Side-chain swaps in an antibody against Ubiquitin-related modifier 1

Look first at a histidine, the one just ahead of the two glycines that end our target, Ubiquitin-related modifier 1. Its ring offers both a flat face and nitrogens capable of hydrogen bonding.

Here is the target: MAAPVSLQVEFGGGAELLFDGVKKHQVTLPSQPEPWDIRNLLKWIKQNLLKERPELFMQGESVRPGILVLINDADWELMGELDYKLQDQDNVLFISTLHGG

And here is our starting antibody Fv: VH: QVQLVQSGAEVKKPGASVKVSCKASGYTFTDYNINWVRQATGQGLEWMGWMLVEYGRAGYAQKFQGRVTMTRNTSISTAYMELSSLRSEDTAVYYCARMPVFGYPDSPKGLDVWGQGTTVTVSS VL: QSVLTQPPSVSAAPGQKVTISCSGSSSLIGGYNVYWYQQLPGTAPKLLIYSNSKRPSGIPDRFSGSKSGTSATLGITGLQTGDEADYYCGTDDTSGFHSPVFGGGTKLTVL

Backbone model:
Amino acid sequence: MAAPVSLQVEFGGGAELLFDGVKKHQVTLPSQPEPWDIRNLLKWIKQNLLKERPELFMQGESVRPGILVLINDADWELMGELDYKLQDQDNVLFISTLHGG
Amino acid sequence: QVQLVQSGAEVKKPGASVKVSCKASGYTFTDYNINWVRQATGQGLEWMGWMLVEYGRAGYAQKFQGRVTMTRNTSISTAYMELSSLRSEDTAVYYCARMPVFGYPDSPKGLDVWGQGTTVTVSS
Amino acid sequence: QSVLTQPPSVSAAPGQKVTISCSGSSSLIGGYNVYWYQQLPGTAPKLLIYSNSKRPSGIPDRFSGSKSGTSATLGITGLQTGDEADYYCGTDDTSGFHSPVFGGGTKLTVL
């Protein structure tokens, strides 16, 4: 069982429009059998926060191309991407860069 | 009203650096990203990179990775592009252009406002 | 080398109509919005068409855009000598991080 995790999830670059315009979300992830990594966080976000148009945020089990993912101000590519295991009080930021175009 | 005003023309020697500024007015600077595009004489448009103005982060075209730095100062609504290790092939007009952040349900509008361009000449 | 292909030049007489094509892969034109930019001699580019077919405020309706499959088309009717310019199509690159991609440009001459 993975322990509960409290974190901030933030959406920017216009991505917040898919979440009723709310940029910052204080999230408490409950205990579950699977580990709390970014992959499972994205599933949780889709089920609990995403209001509409999931194709504008996700592709498969990951973010759509053109969504930048920062974990505590670091690019997720440096942190293990989908496999990064969330820590309590993490700050995860999703920034849309595509649709600034 | 809405405009991007760029710094003046530059003449540089090979190996030097150039820093071009792009001052925005008439809109909320952090609501748009700034892109940099260059055009050599008689050639097409070449995208160099973008600056996520709200977050202060940049992404660069692979061709320029390692030679270009894009920054901004939100207190004076100004974006900057610095290109180092200049070569004669870098002689071009350099443009800044704004791009709206993603605007669901609005359609993306592309590069809707451009600066006037900054001519950079690299000659020995 | 450009991944969006445009004819290098087109020409037509004043008052006539011209079309400018832009071809790319299904992962570029087929999947993403197409933009058109006009660059008058000695000036910065100007956004002419966005979202395949929409015009920004101030662009007359004699400029039109369309997209079908892996091809996009800019149409210009009622040609004027002031339309002499370079025209660029644009879209995003889907191979990774979405970046603007431009065609090679088409020089329009009004004879």

The structures and binding changes all come from computation, not from the bench. Binder residues carry H: or L: for the heavy or light chain, target residues have no prefix, and numbering is sequential along each chain. Each candidate is built on, and compared with, the best design so far, the parent.

1. We begin with H:V101L + H:K109D, which is predicted to bind more tightly. The starting antibody has no reliable placement on the target, but now, in CDR-H3, H:Leu101 rests against Gly13 and H:Asp109 against His99. Leucine reaches farther than valine, and an acid may suit histidine better than lysine does, though we cannot divide the credit. This becomes the parent.

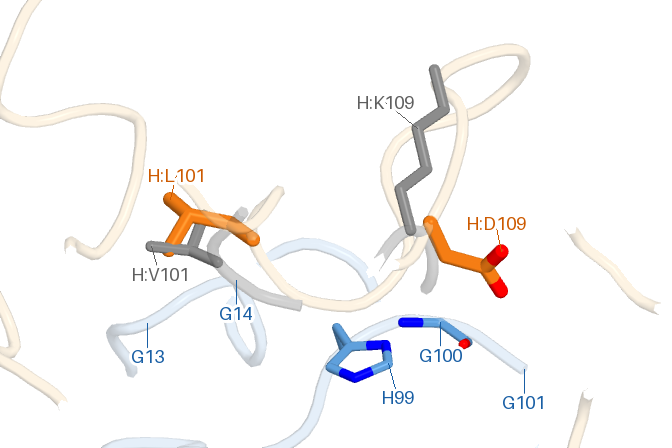
H:V101L + H:K109D near Gly13 and His99, with old side chains gray, new ones orange and target residues blue. These views use one predicted model apiece and draw its polar contacts as dashes; the text counts only contacts that most of the models share.

2. We change the binder by H:F102L + L:N33G, with little net effect on predicted binding. H:Phe102 nestles among Gly14, Ala15, Leu18, Leu56, Ser96, Leu98 and His99. Leucine keeps only Ala15 and Ser96, while making a backbone hydrogen bond with Gly13. In CDR-L1, glycine gives up a faint touch on Gly100 and Gly101. The parent stays.

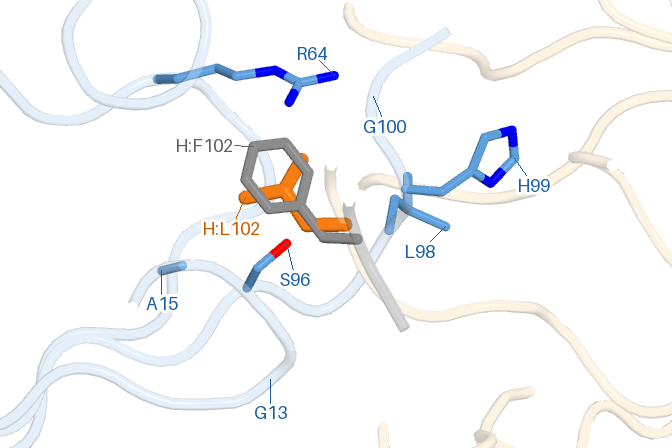
H:F102L beside Gly13, Ala15 and Ser96.

3. Consider H:F102I. Predicted affinity falls far below the parent's. The ring's broad contact gives way to an uncertain placement. Isoleucine is hydrophobic too, but it branches next to the backbone and may fit this space poorly.

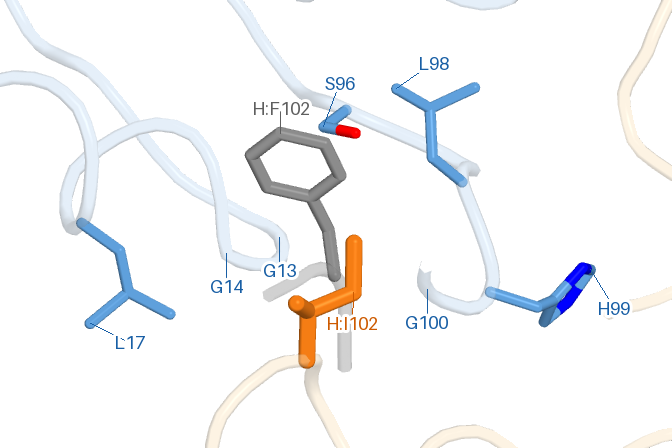
H:F102I among Gly14, Ser96 and His99.

4. For H:P100Y + H:F102V, the computed verdict is a loss. The parent's H:Pro100 only grazes His99, and this candidate cannot be placed reliably. Losing proline may loosen the loop, or valine may share isoleucine's difficulty.

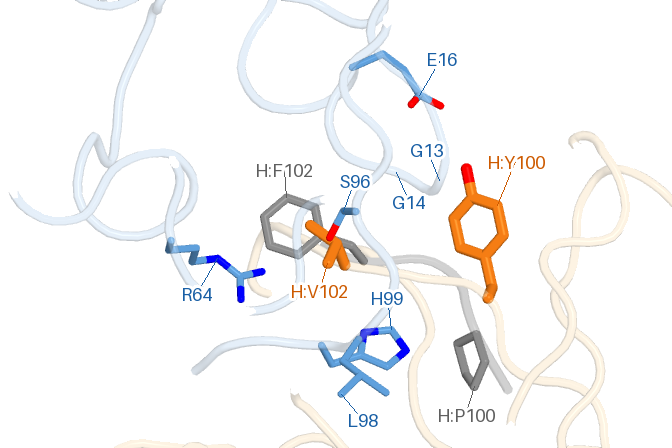
H:P100Y + H:F102V near Gly14, Leu98 and His99.

5. The consequence of H:E54K + H:Y104M is greatly weakened binding in the prediction. In the parent, H:Glu54 of CDR-H2 forms a salt bridge with Lys23, while H:Tyr104 just brushes Leu17. Charge repulsion is a plausible culprit, but the swaps come together and the new contacts are uncertain.

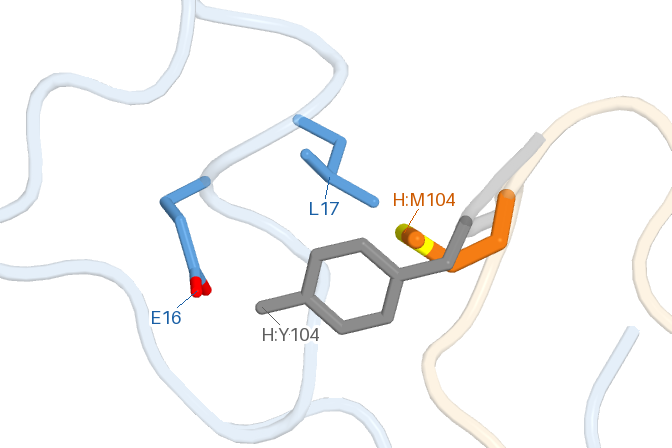
H:Y104M beside Glu16 and Leu17.

6. As for H:F102L alone, it is predicted to bind more loosely. No dependable arrangement replaces the ring's contacts, so leucine seems an imperfect substitute. L:N33G apparently offsets it in candidate 2, although the contacts don't say how.

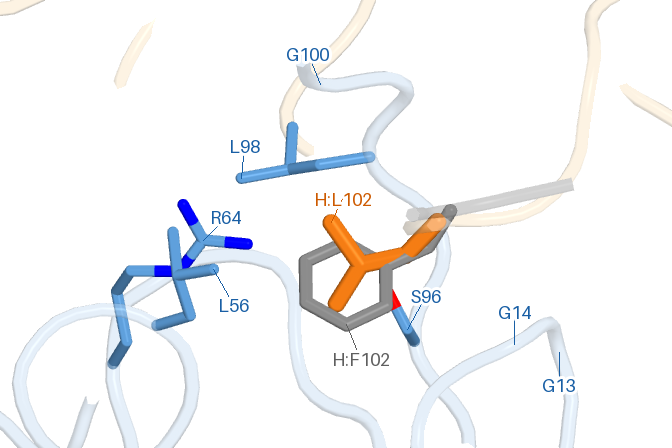
H:F102L with Gly14, Leu56 and Ser96.

7. We make H:Y55N + L:F97R, and severe impairment follows in the prediction. The parent lays H:Tyr55 against Gly12, Leu93 and Ile95, and L:Phe97 against Leu68. The candidate finds no convincing position. Both swaps offer polar groups to nonpolar strand residues, so either could be costly.

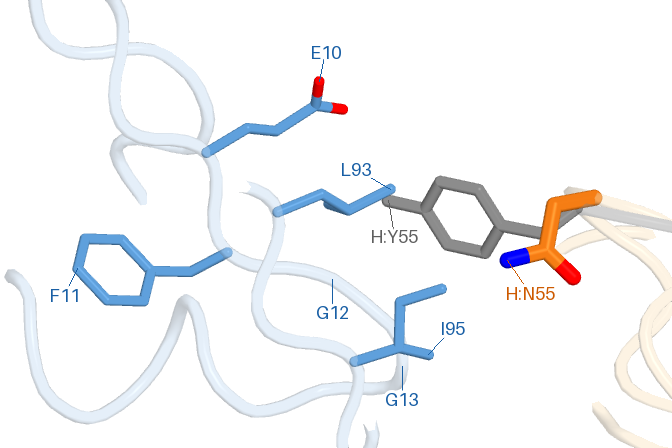
H:Y55N laid onto the parent's pose, near Gly12, Leu93 and Ile95.

8. Now consider H:Y55F. Expected affinity is lowered. A ring remains available for Gly12, Leu93 and Ile95, yet the placement becomes doubtful. The hydroxyl seems to matter, though it shows no hydrogen bond to the target that would explain why.

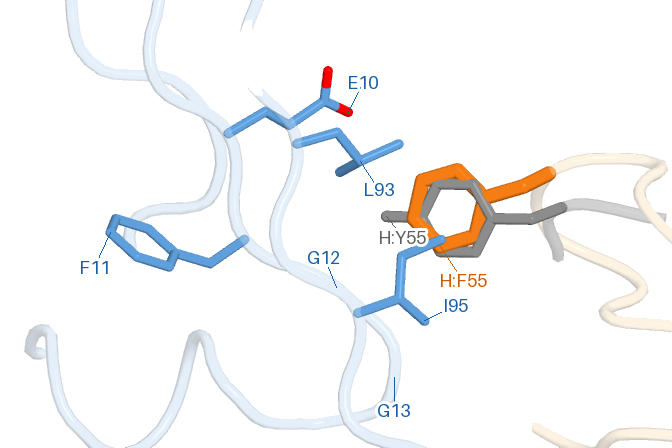
H:Y55F facing Gly12, Leu93 and Ile95.

9. On H:F102S, the computed verdict is neutral. Serine gives up most of the ring's packing but still touches His99, and it hydrogen bonds to Ser96 and the backbone of Leu98. H:Leu52 also gains contact with Ile95. These additions may repay the lost surface. We keep the parent.

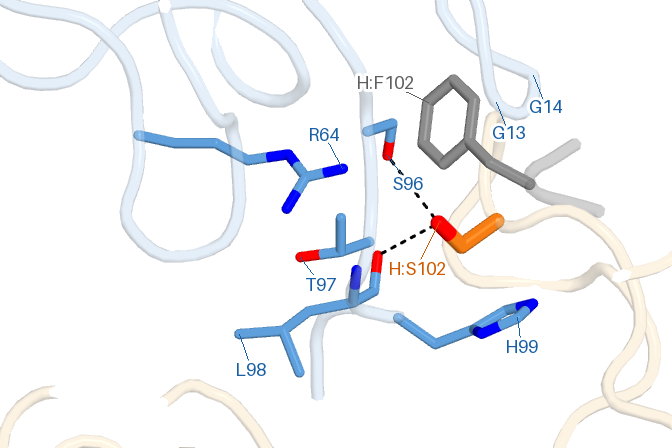
H:F102S beside Ser96, Leu98 and His99.

10. The predicted consequence of H:R57N + H:P100V is much weaker binding. In the parent, H:Arg57 lies against Leu70 and H:Pro100 skims His99; the candidate's contacts are unresolved. Asparagine may lack arginine's reach, and proline may again be needed for loop shape, but neither is tested alone.

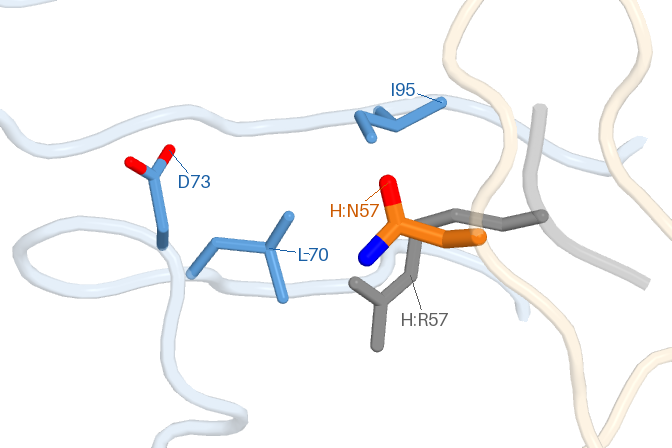
H:R57N near Leu70, Asp73 and Ile95.

11. With H:F102L + L:H98V, we expect binding much like the parent's. Leucine now touches only Gly14. In CDR-L3, however, L:Val98 keeps the histidine's contact with target Leu98 and adds Pro65 and Gly66, while L:Thr94 also reaches Pro65. Since H:F102L alone is a predicted loss, the light-chain swap appears to compensate. Neither is carried forward.

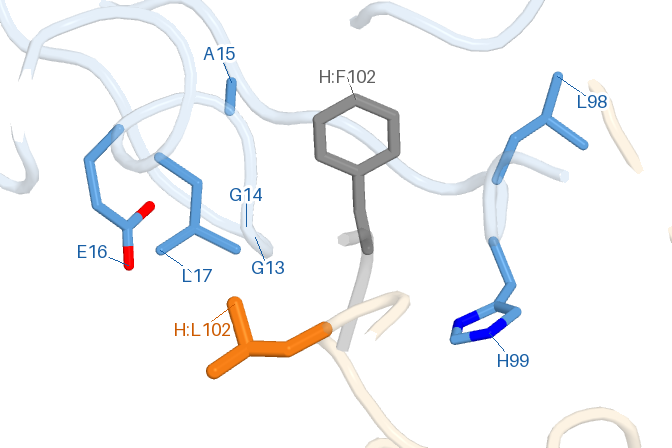
H:F102L near Gly13, Gly14 and Ala15.

12. We change the binder by L:H98P, and a large enhancement of predicted binding follows. Proline retains target Leu98 and adds Gly66, and L:Thr94 again meets Pro65. As with valine, a compact nonpolar residue may let CDR-L3 settle closer to this target loop, and proline may also steady it. This is our new parent.

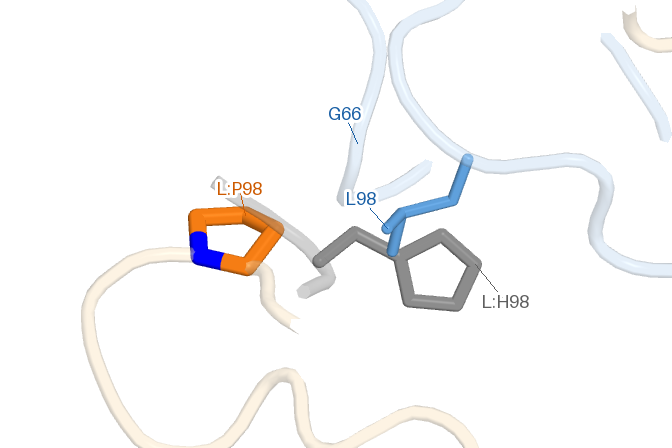
L:H98P beside Gly66 and Leu98, with the earlier binder laid onto the candidate's pose.

13. Take H:Y55N by itself. Modelled affinity drops sharply. With no ring to cover Gly12, Leu93 and Ile95, the binder lacks a trustworthy position. Asparagine is probably too small and polar for this patch, and could have been enough to sink candidate 7.

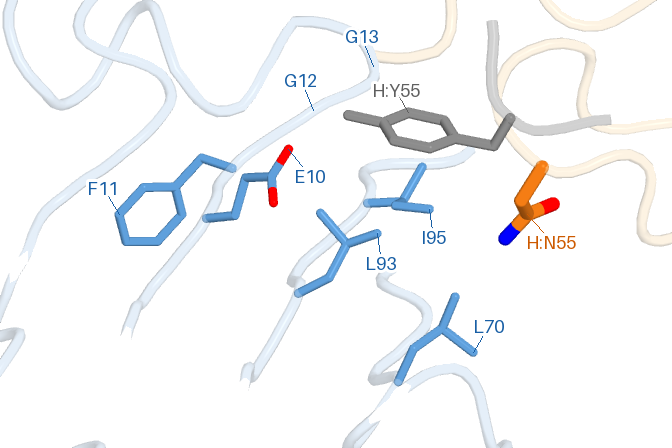
H:Y55N opposite Gly12, Leu93 and Ile95.

14. Next is H:L101F, and the computed verdict is a loss. Phenylalanine keeps leucine's Gly13 contact and backbone hydrogen bond to His99, and adds Gly14. But its neighbour H:Phe102 loses a backbone hydrogen bond with Gly13. The extra bulk may nudge the loop out of alignment.

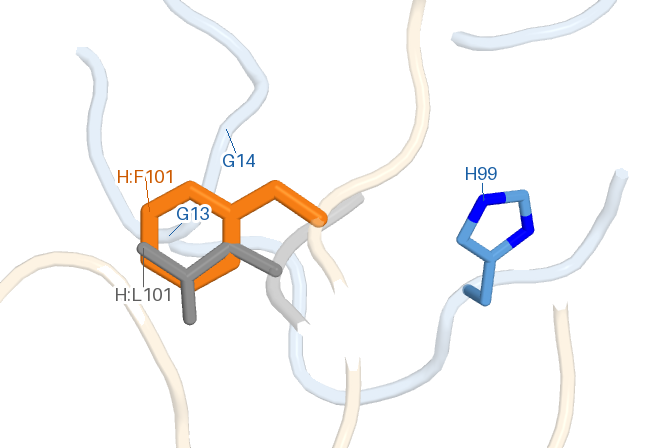
H:L101F with Gly13, Gly14 and His99.

15. The consequence of L:L28N + L:D92E is strengthened binding in the prediction. L:Asp92 touches Leu98; the longer glutamate also meets His99 and hydrogen bonds to both its backbone and its side chain. Elsewhere, H:Met99 gains contact with His99, the H:Pro100 backbone hydrogen bonds to it, and L:Tyr32 reaches Leu98, while H:Tyr104 leaves Leu17. Neither L:Leu28 nor L:Asn28 steadily touches the target, so glutamate is the likelier contributor, though it is not isolated. Both swaps enter the parent.

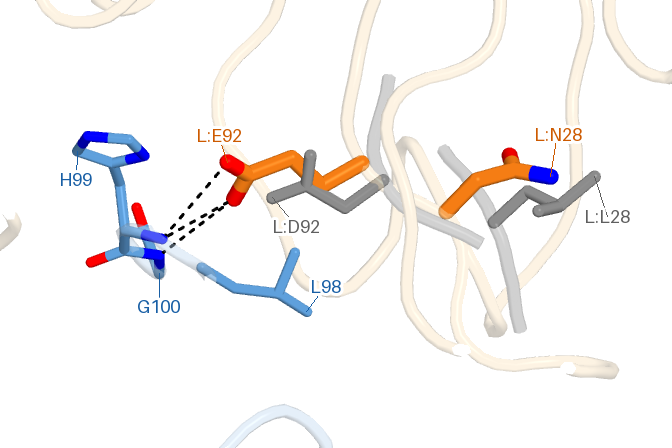
L:L28N + L:D92E, shown with Leu98, His99 and Gly100.

16. Turning to H:E54Y + H:Y55W, we get far looser predicted binding. Tryptophan still covers Gly12, Leu93 and Ile95, but H:Tyr54 makes no lasting contact, and the Lys23 salt bridge is gone. New backbone hydrogen bonds, from L:Gly31 to Arg64 and L:Asn33 to His99, do not rescue it. The missing bridge echoes candidate 5, although tryptophan's bulk may also hurt.

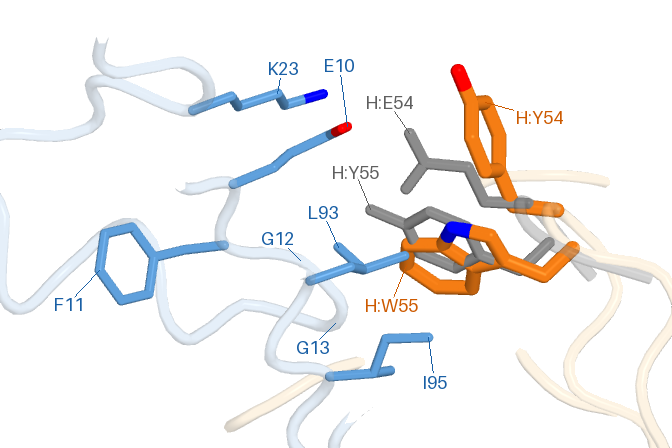
H:E54Y + H:Y55W near Gly12, Lys23, Leu93 and Ile95.

17. We make H:L101T + H:F102R, and predicted binding is impaired. Threonine still touches Gly13. Arginine keeps the backbone bond with Gly13 and the contacts with Gly14 and Leu56, but loses Ala15, Leu18, Ser96 and His99. Meanwhile H:Trp50 gains Leu98, and L:Asn33 a backbone bond with His99. A charge may sit badly in this largely nonpolar spot, though threonine could share the blame. The parent stays.

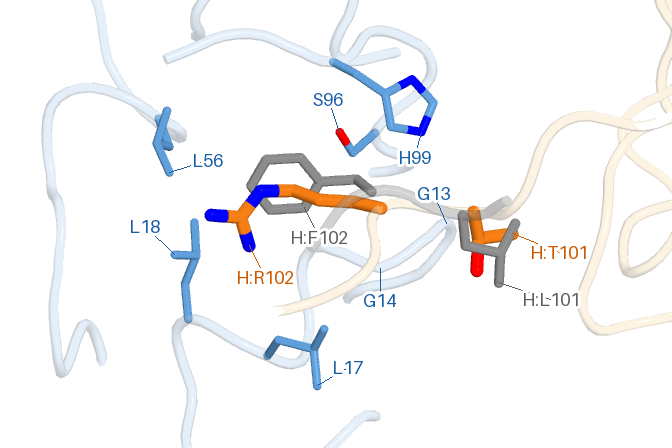
H:L101T + H:F102R among Gly13, Gly14, Leu18 and Leu56.

The best design overall is candidate 15, predicted to bind far better than the start. It carries H:V101L + H:K109D + L:L28N + L:D92E + L:H98P.

Its sequence is: VH: QVQLVQSGAEVKKPGASVKVSCKASGYTFTDYNINWVRQATGQGLEWMGWMLVEYGRAGYAQKFQGRVTMTRNTSISTAYMELSSLRSEDTAVYYCARMPLFGYPDSPDGLDVWGQGTTVTVSS VL: QSVLTQPPSVSAAPGQKVTISCSGSSSNIGGYNVYWYQQLPGTAPKLLIYSNSKRPSGIPDRFSGSKSGTSATLGITGLQTGDEADYYCGTEDTSGFPSPVFGGGTKLTVL

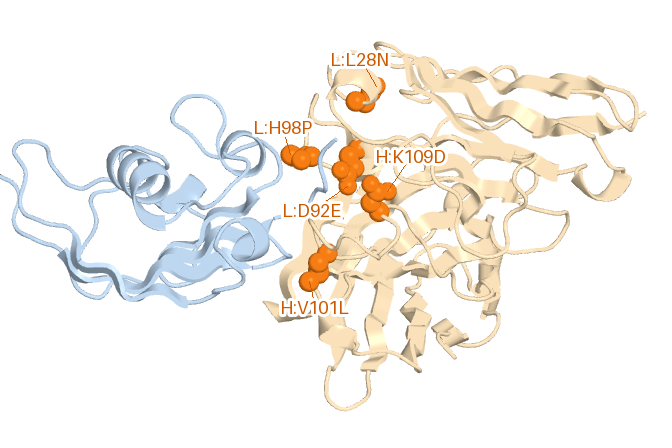
The whole final complex, with the target pale blue, the binder pale orange and side chains that differ from the start as orange spheres.

So what does this target want? The predictions favor surrounding its tail. His99 takes hydrogen bonds from a long acid, L:Glu92, and from the H:Pro100 backbone, with H:Met99 and H:Asp109 alongside. A compact nonpolar residue, best of all L:Pro98 among those tried, suits Pro65, Gly66 and Leu98.

Around Gly13, they favor the moderate bulk of H:Leu101 next to the ring of H:Phe102, which reaches Ala15, Leu18 and Leu56. A hydrogen-bonding serine can stand in for that ring, whereas leucine or isoleucine alone cannot. From CDR-H2, they favor H:Tyr55, hydroxyl included, over Leu93 and Ile95. Paired swaps suggest, less firmly, keeping the acid H:Glu54 opposite Lys23, the long H:Arg57 on Leu70 and, in the light chain, the aromatic L:Phe97 on Leu68.

The predictions argue against shrinking H:Tyr55 or putting a ring in place of H:Leu101, and more tentatively against breaking the salt bridge or replacing H:Pro100.